The target is a bacterial coiled-coil domain-containing protein: MNREQYIDNMAAKLKEWNAEVEKLEAKAQRAGTDAKKEISKEIQELRTKKNVAQDKLDDVKEAGEDAWKELQTEAEDAFEDIKSALDNAVNRFEDI

The starting design is an antibody Fv: VH: EVQLLESGGGLVQPGGSLRLSCAASGFTIGINYMAWVRQAPGKGLEWVSLLRRFRNTAYYADSVKGRFTISRDNSKNTLFLQMNRLRVEDTAVYFCVRAQYVRWGSYDLWGRGTLVTVSS VL: DIQMTQSPSTLSASVGDRVTMTCRASQTVANYLAWYQQKPGKAPKLLIYQASTLQSGIPSRFSGSGSGTEFTLTISSLQPDDVATYYCQQYADGGTFGLGTKVEIK

The predicted pose of the binder on its target:
Amino acid sequence: MNREQYIDNMAAKLKEWNAEVEKLEAKAQRAGTDAKKEISKEIQELRTKKNVAQDKLDDVKEAGEDAWKELQTEAEDAFEDIKSALDNAVNRFEDI
Amino acid sequence: EVQLLESGGGLVQPGGSLRLSCAASGFTIGINYMAWVRQAPGKGLEWVSLLRRFRNTAYYADSVKGRFTISRDNSKNTLFLQMNRLRVEDTAVYFCVRAQYVRWGSYDLWGRGTLVTVSS
Amino acid sequence: DIQMTQSPSTLSASVGDRVTMTCRASQTVANYLAWYQQKPGKAPKLLIYQASTLQSGIPSRFSGSGSGTEFTLTISSLQPDDVATYYCQQYADGGTFGLGTKVEIK
């Protein structure tokens, strides 16, 4: 996989996950008081993780051909972190 | 072998200026998030400034915005903190640090620190 | 800003004791939480990052737990070399430190 393909894959995943966060935001607006608090906490954590993942994408873009492969491990860790958190949040609030 | 060494601290009057330097060895400064953290005598730790890797985008604590400028010289593998219009409350040991994972931390490498004293 | 509250401010224990200290954030920081050890006259040293991941080279008697707003650092068997001040730091937004827990030996 070349650098440009790697960047495109990262950007596509972030776009997909942002859409999932928006769905959770909509659930929070429709929820009762207790459920709204729980969903809103998870959304805040997801936004933080999304910002970290976006920073890793920006780092890969800015690193250039000589350095971007050195960033792969930390980028993949950040992307797995948000993916895991998002999957957990979606499952936890599925019935709301 | 991997280390950070700060210099440029000293005694300065309120309103004065100092420039801190942080020489890095064993790694390349320009491909890392680098920051300054300070500790007033007998007090806790306070983040001061962060420089984004690869670019010159900088972030500052509200207490130092407009007065401090973080920068680096990649050819010398050195980070700088230009401190202007110094105040007594800027008195601290200033640590140069490397962030290992995200821009705000965690800090896996610390220099020994350099003391800045702002006093009349 | 996210505020970090550490407790206790001072902790006194015997060699071999299990010691526990806590850190609370004013809002969730997910798992973006680090612990540092600082001895007088020295720079801080990273112990734990991402709430529970042990930094390379740190003895396994140190462990971290928690997520969101409440976090714990544990030393399973206190050693004389562990006399220090311990700081937590959130790095979700802005890199805020707690005020520290000073650990002493009785």

The site is mostly helical and rich in acidic residues. The light chain faces the target from Lys41 to Val52, while the heavy chain reaches from Val52 to Glu74. Residues labelled heavy or light are the antibody's, numbered sequentially along each chain. All structures and binding effects here are predicted from modelled interfaces, not measured.

## Light Gln27Thr

Light Gln27, in CDR-L1, only grazes target Gln44. With threonine there, the antibody is predicted to bind about as tightly as the starting design. The new side chain also just brushes Gln44, so little seems to depend on this contact. The start remains the working design.

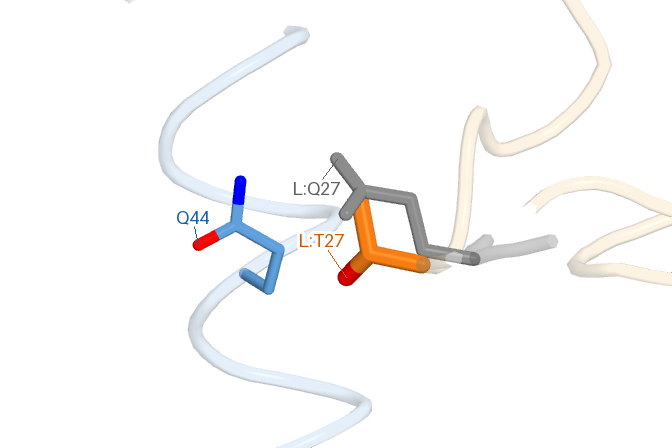
Light Gln27Thr beside target Gln44, with the old side chain gray, the new one orange and target residues blue. Here and below, any dashes link polar atoms that lie close in one sampled model; the text counts only contacts that most of the models share.

## Heavy Phe54Trp

Heavy Phe54, in CDR-H2, rests against target Asp59, Glu62, Ala63 and Leu71. With tryptophan, predicted affinity drops sharply. The model cannot place this variant reliably, but the larger ring may fit poorly against Ala63 and Leu71. Phenylalanine stays.

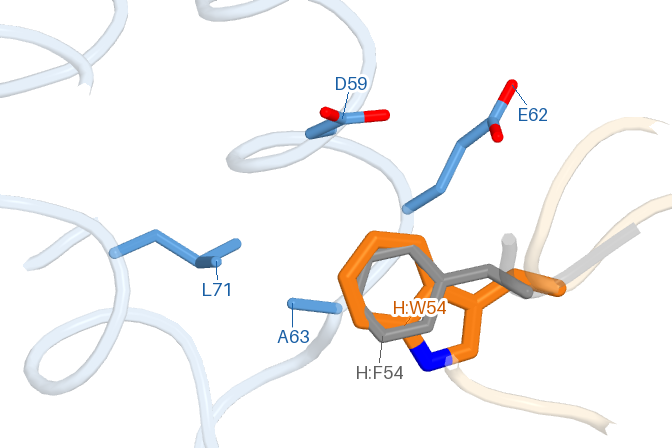
Heavy Phe54Trp with target Asp59, Glu62, Ala63 and Leu71.

## Heavy Tyr33Phe

Heavy Tyr33, in CDR-H1, hydrogen-bonds to target Asp59. The phenylalanine variant is predicted to bind less avidly than the working design. Its ring hardly reaches Asp59, and since only the hydroxyl is missing, the lost hydrogen bond is the probable cause. Tyrosine stays.

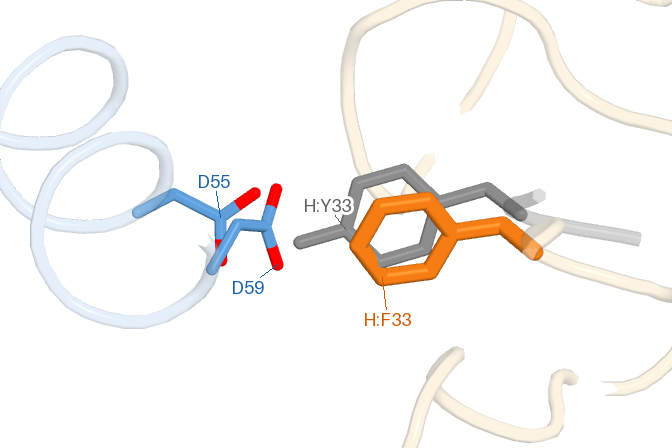
Heavy Tyr33Phe near target Asp55 and Asp59.

## Heavy Arg53Pro + Phe54Gln

Heavy Arg53 forms salt bridges with target Asp59 and Glu74, despite lying near the positive Lys56. Its neighbour Phe54 covers Ala63 and Leu71. With both replaced, predicted binding ends up far worse, and no dependable arrangement emerges. Losing the charge, losing the ring or constraining CDR-H2 with proline could each contribute. Neither change is kept.

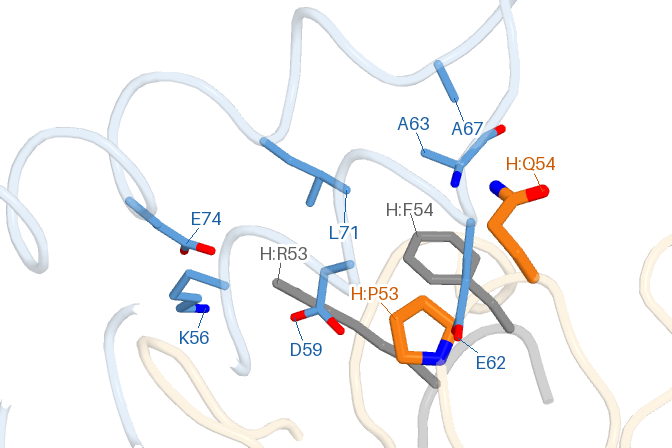
Heavy Arg53Pro + Phe54Gln with target residues including Asp59, Leu71 and Glu74.

## Light Ala92Gln

Light Ala92, in CDR-L3, makes only glancing contact with target Thr48. Glutamine gives a predicted looser binder than the working design. Its placement is uncertain, and the old contact is too slight to explain the loss. Alanine stays.

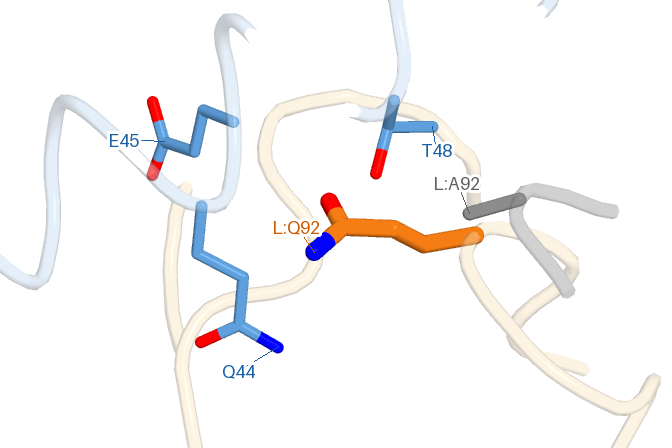
Light Ala92Gln near target Gln44, Glu45 and Thr48.

## Heavy Arg55Glu + Tyr101Glu

Heavy Arg55, in CDR-H2, lies against target Glu62 and forms a salt bridge with it. Heavy Tyr101, in CDR-H3, leans on Glu74 and makes a backbone hydrogen bond to Lys56. The double variant is modelled to engage the target more strongly, and it becomes the working design.

Heavy Glu55 still touches Glu62, and heavy Glu101 keeps the backbone bond, but the salt bridge and the Glu74 packing are gone. Meanwhile, heavy Arg52 gains a hydrogen bond to the backbone of target Asp55. That may help, though the contacts do not really explain why adding acids to an acidic site pays off.

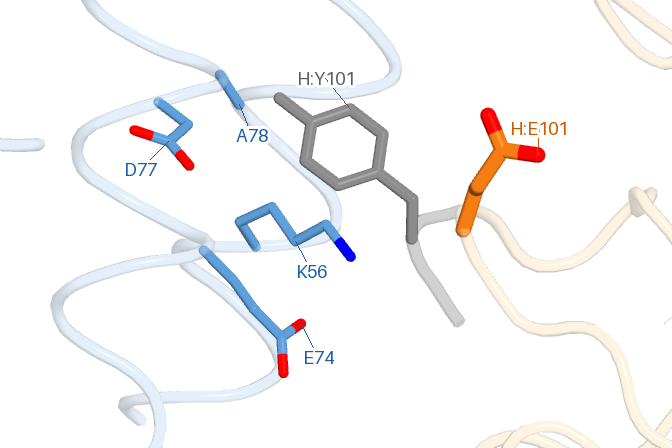
Heavy Tyr101Glu with target Lys56, Glu74, Asp77 and Ala78.

## Light Thr28Ser + Tyr32Asn

In CDR-L1, light Thr28 sits against target Lys41, Gln44 and Glu45, hydrogen-bonding to Glu45. Light Tyr32 lies over Thr48 and Val52. The resulting antibody is predicted to be a much looser binder, with no clear docking position. Both replacements are smaller and probably give up packing along the helix. The pair is dropped.

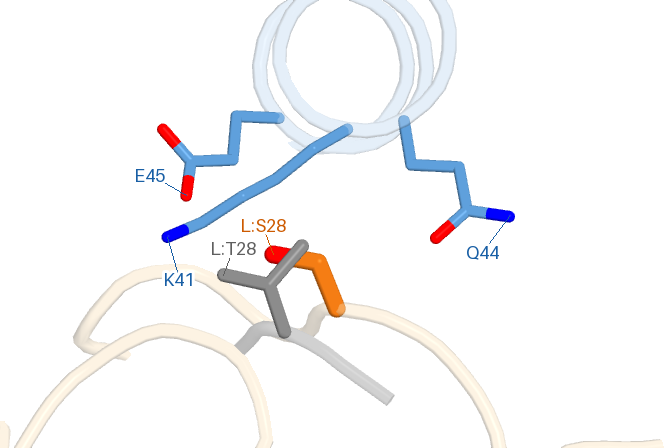
Light Thr28Ser with target Lys41, Gln44 and Glu45.

## Heavy Arg52Ser + light Tyr32Arg

Heavy Arg52, in CDR-H2, pairs with target Asp55, Asp59 and Glu62, while light Tyr32 covers Thr48 and Val52. Computed affinity is greatly diminished, and the geometry is unresolved. Serine cannot form those salt bridges, and arginine may be a poor substitute for a ring over valine. Both changes are discarded.

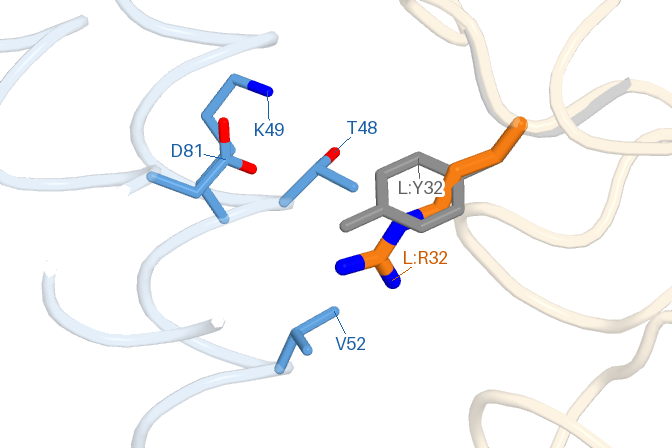
Light Tyr32Arg, laid onto the earlier design's pose, with target Thr48, Lys49, Val52 and Asp81.

## Heavy Phe54Tyr + Val102Pro

Heavy Phe54 contacts target Asp59, Glu62, Ala63 and Leu71, and heavy Val102, in CDR-H3, touches Val52. This variant is expected to bind far less avidly and is set aside.

The tyrosine keeps most of the ring's packing but loses Asp59. The proline makes no lasting contact, and heavy Glu101 loses its backbone bond to target Lys56. Proline may be reshaping CDR-H3, although the tyrosine could share the blame.

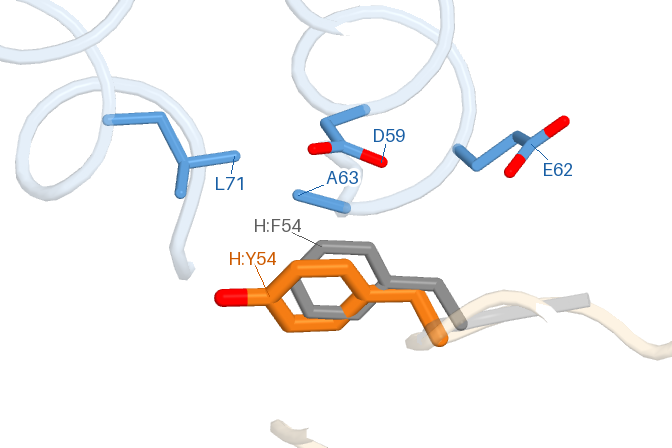
Heavy Phe54Tyr with target Asp59, Glu62, Ala63 and Leu71.

## Heavy Phe54His + light Thr28Ile

These changes replace the heavy-chain ring on target Ala63 and Leu71 and the light-chain hydroxyl beside Glu45. Modelled binding ends up much worse, without a trustworthy structure. Histidine is more polar than phenylalanine, and isoleucine's side chain cannot hydrogen-bond, so either could be responsible. Neither is carried forward.

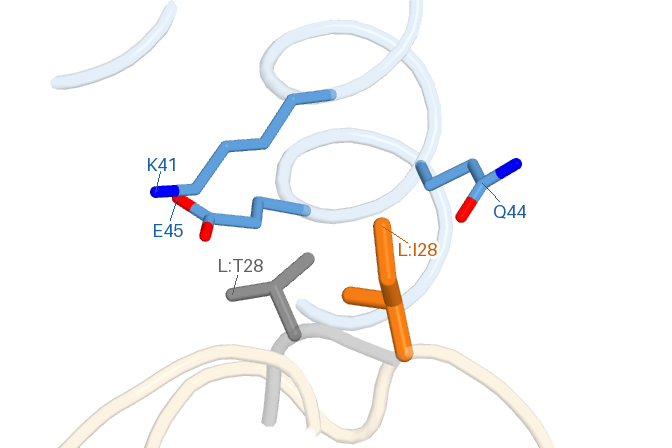
Light Thr28Ile with target Lys41, Gln44 and Glu45.

## Heavy Arg53Gly + Val102Leu

Heavy Arg53 bridges target Asp59 and Glu74, and heavy Val102 meets Val52. The prediction is for far looser binding, and the model settles on no convincing complex. Glycine removes the salt bridges and adds flexibility, a plausible cause, but leucine's effect cannot be separated out. The working design stands.

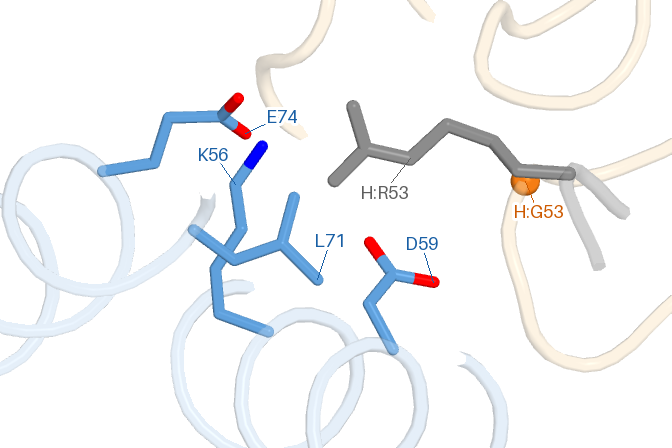
Heavy Arg53Gly, laid onto the earlier design's pose, with target Lys56, Asp59, Leu71 and Glu74.

## Heavy Ile31Arg + Glu55Asn

Heavy Ile31, in CDR-H1, has no consistent contact with the target, and heavy Glu55 lies against Glu62. This variant is computed to engage the target more strongly and becomes the working design.

Heavy Arg31 reaches target Glu70 to form a new salt bridge. Heavy Asn55 keeps the packing on Glu62 without putting one negative charge beside another. Either or both could account for the gain.

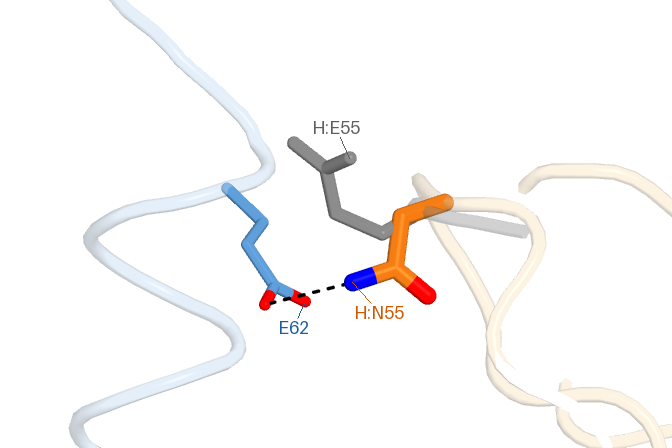
Heavy Glu55Asn beside target Glu62.

## Light Ala30His

Light Ala30, in CDR-L1, sits against target Glu45. With histidine, the antibody is predicted to bind more loosely than the working design. The new ring contacts and hydrogen-bonds to Lys49 instead, which apparently does not make up for leaving Glu45. A new hydrogen bond need not be a net gain, and alanine stays.

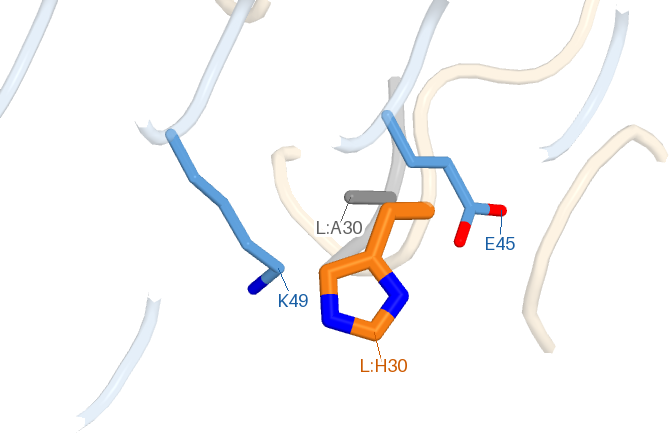
Light Ala30His with target Glu45 and Lys49.

## Heavy Arg31Gln + light Tyr32Arg

Heavy Arg31 pairs with target Glu70, and light Tyr32 packs over Thr48 and Val52. Predicted affinity falls steeply. The glutamine finds no stable partner, and the arginine only skims Val52. Each chain loses a contact, and both losses probably matter. The pair is dropped.

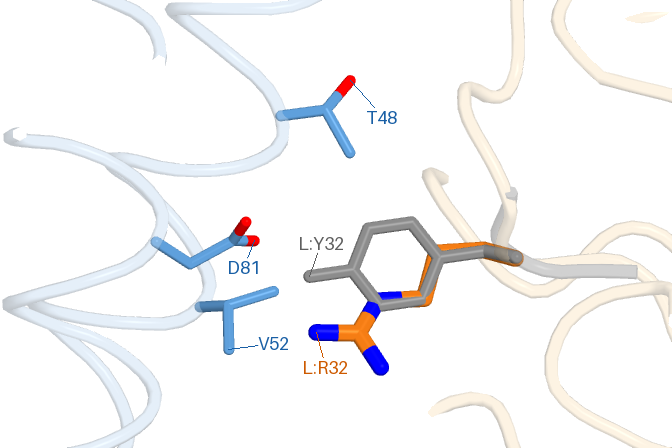
Light Tyr32Arg with target Thr48, Val52 and Asp81.

## Heavy Arg52Tyr + Asn55Thr

In the working design, heavy Arg52 forms salt bridges with target Asp55 and Asp59, and heavy Asn55 touches Glu62. The variant is expected to bind much less avidly, and its position on the target is uncertain. Losing the positive charge beside the aspartates is the natural suspect, though threonine is never tested alone. Neither change is kept.

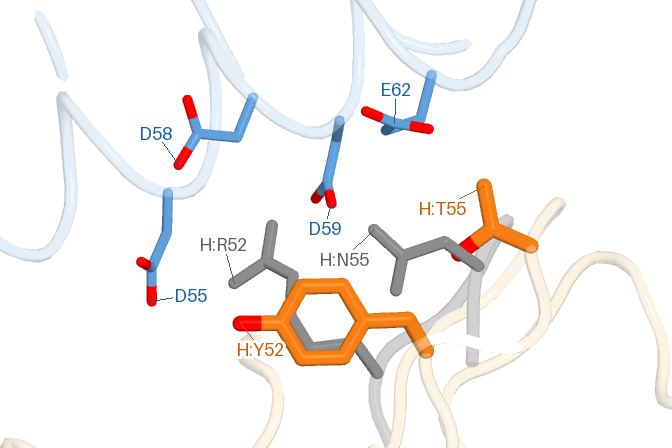
Heavy Arg52Tyr + Asn55Thr with target Asp55, Asp58, Asp59 and Glu62.

## Heavy Arg52Asn + Glu101Ser

Heavy Arg52 holds target Asp55 and Asp59, while heavy Glu101 bonds through its backbone to Lys56. Computed binding ends up far worse. Serine preserves the backbone bond, but the short, neutral asparagine scarcely reaches Asp59. That points toward the missing salt bridges without proving it. Both changes are discarded.

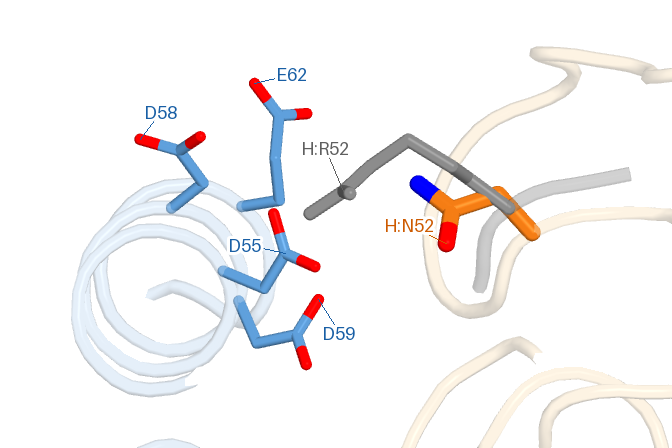
Heavy Arg52Asn with target Asp55, Asp58, Asp59 and Glu62.

## Heavy Arg31Lys + Phe54Gly

Heavy Arg31 reaches target Glu70, and heavy Phe54 covers the patch around Ala63 and Leu71. The model predicts a far looser binder and cannot dock it with any certainty. Lysine keeps the charge whereas glycine removes the whole ring, so position 54 seems the likelier cause. The working design stands.

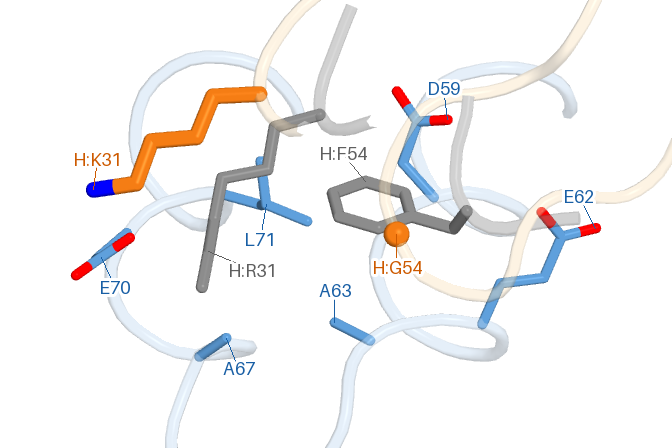
Heavy Arg31Lys + Phe54Gly with target residues including Ala63, Glu70 and Leu71.

## Heavy Val102Trp

Heavy Val102 touches only target Val52. With tryptophan, the antibody is predicted to engage the target more strongly than the working design. The broad ring keeps Val52 and extends over Asn51 and Asp55, probably burying helix surface that valine cannot reach. This change is made alone, so it earns the credit, and it is kept.

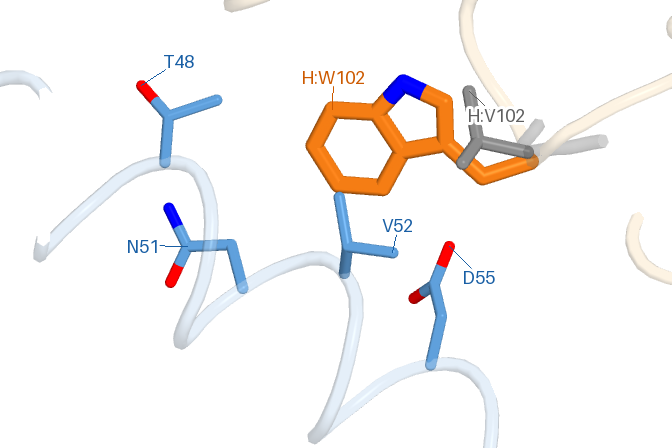
Heavy Val102Trp with target Thr48, Asn51, Val52 and Asp55.

## What this target wants

The best design carries heavy Ile31Arg + Arg55Asn + Tyr101Glu + Val102Trp with the original light chain, and is predicted to bind far better than the start: VH: EVQLLESGGGLVQPGGSLRLSCAASGFTIGRNYMAWVRQAPGKGLEWVSLLRRFNNTAYYADSVKGRFTISRDNSKNTLFLQMNRLRVEDTAVYFCVRAQEWRWGSYDLWGRGTLVTVSS VL: DIQMTQSPSTLSASVGDRVTMTCRASQTVANYLAWYQQKPGKAPKLLIYQASTLQSGIPSRFSGSGSGTEFTLTISSLQPDDVATYYCQQYADGGTFGLGTKVEIK

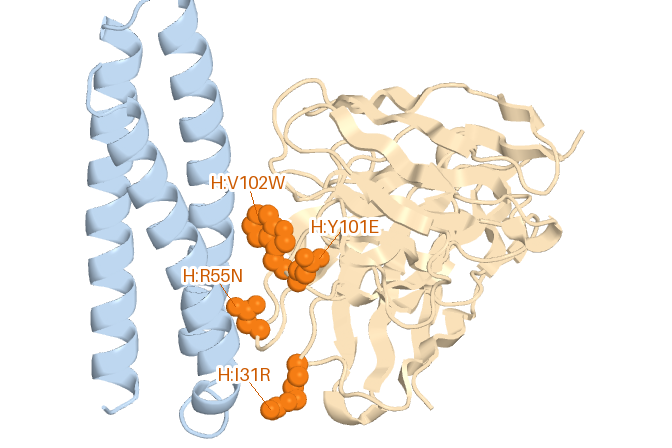
The final complex, with the target pale blue, the antibody pale orange and the changed side chains as orange spheres.

The predictions favor heavy-chain arginines aimed at the target's acids: Arg31 at Glu70, Arg52 at Asp55 and Asp59, Arg53 at Asp59 and Glu74, and the untested Arg103 at Asp55. Heavy Tyr33 adds a useful hydroxyl at Asp59. Positive charge is not needed everywhere, since asparagine serves at heavy 55 and glutamate at heavy 101, where the contact runs through the backbone.

They also favor well-matched rings: heavy Phe54 on Ala63 and Leu71, heavy Trp102 across Asn51, Val52 and Asp55, and light Tyr32 over Thr48 and Val52. Near Glu45, the small light Thr28 and Ala30 are preferred.

The models argue against enlarging light Ala30 or Ala92, removing the heavy Tyr33 hydroxyl, or putting proline in the contacting loops. Every variant that replaces heavy Arg52, Arg53 or Phe54, or light Thr28 or Tyr32, fares far worse, although among these only Phe54Trp is tested alone.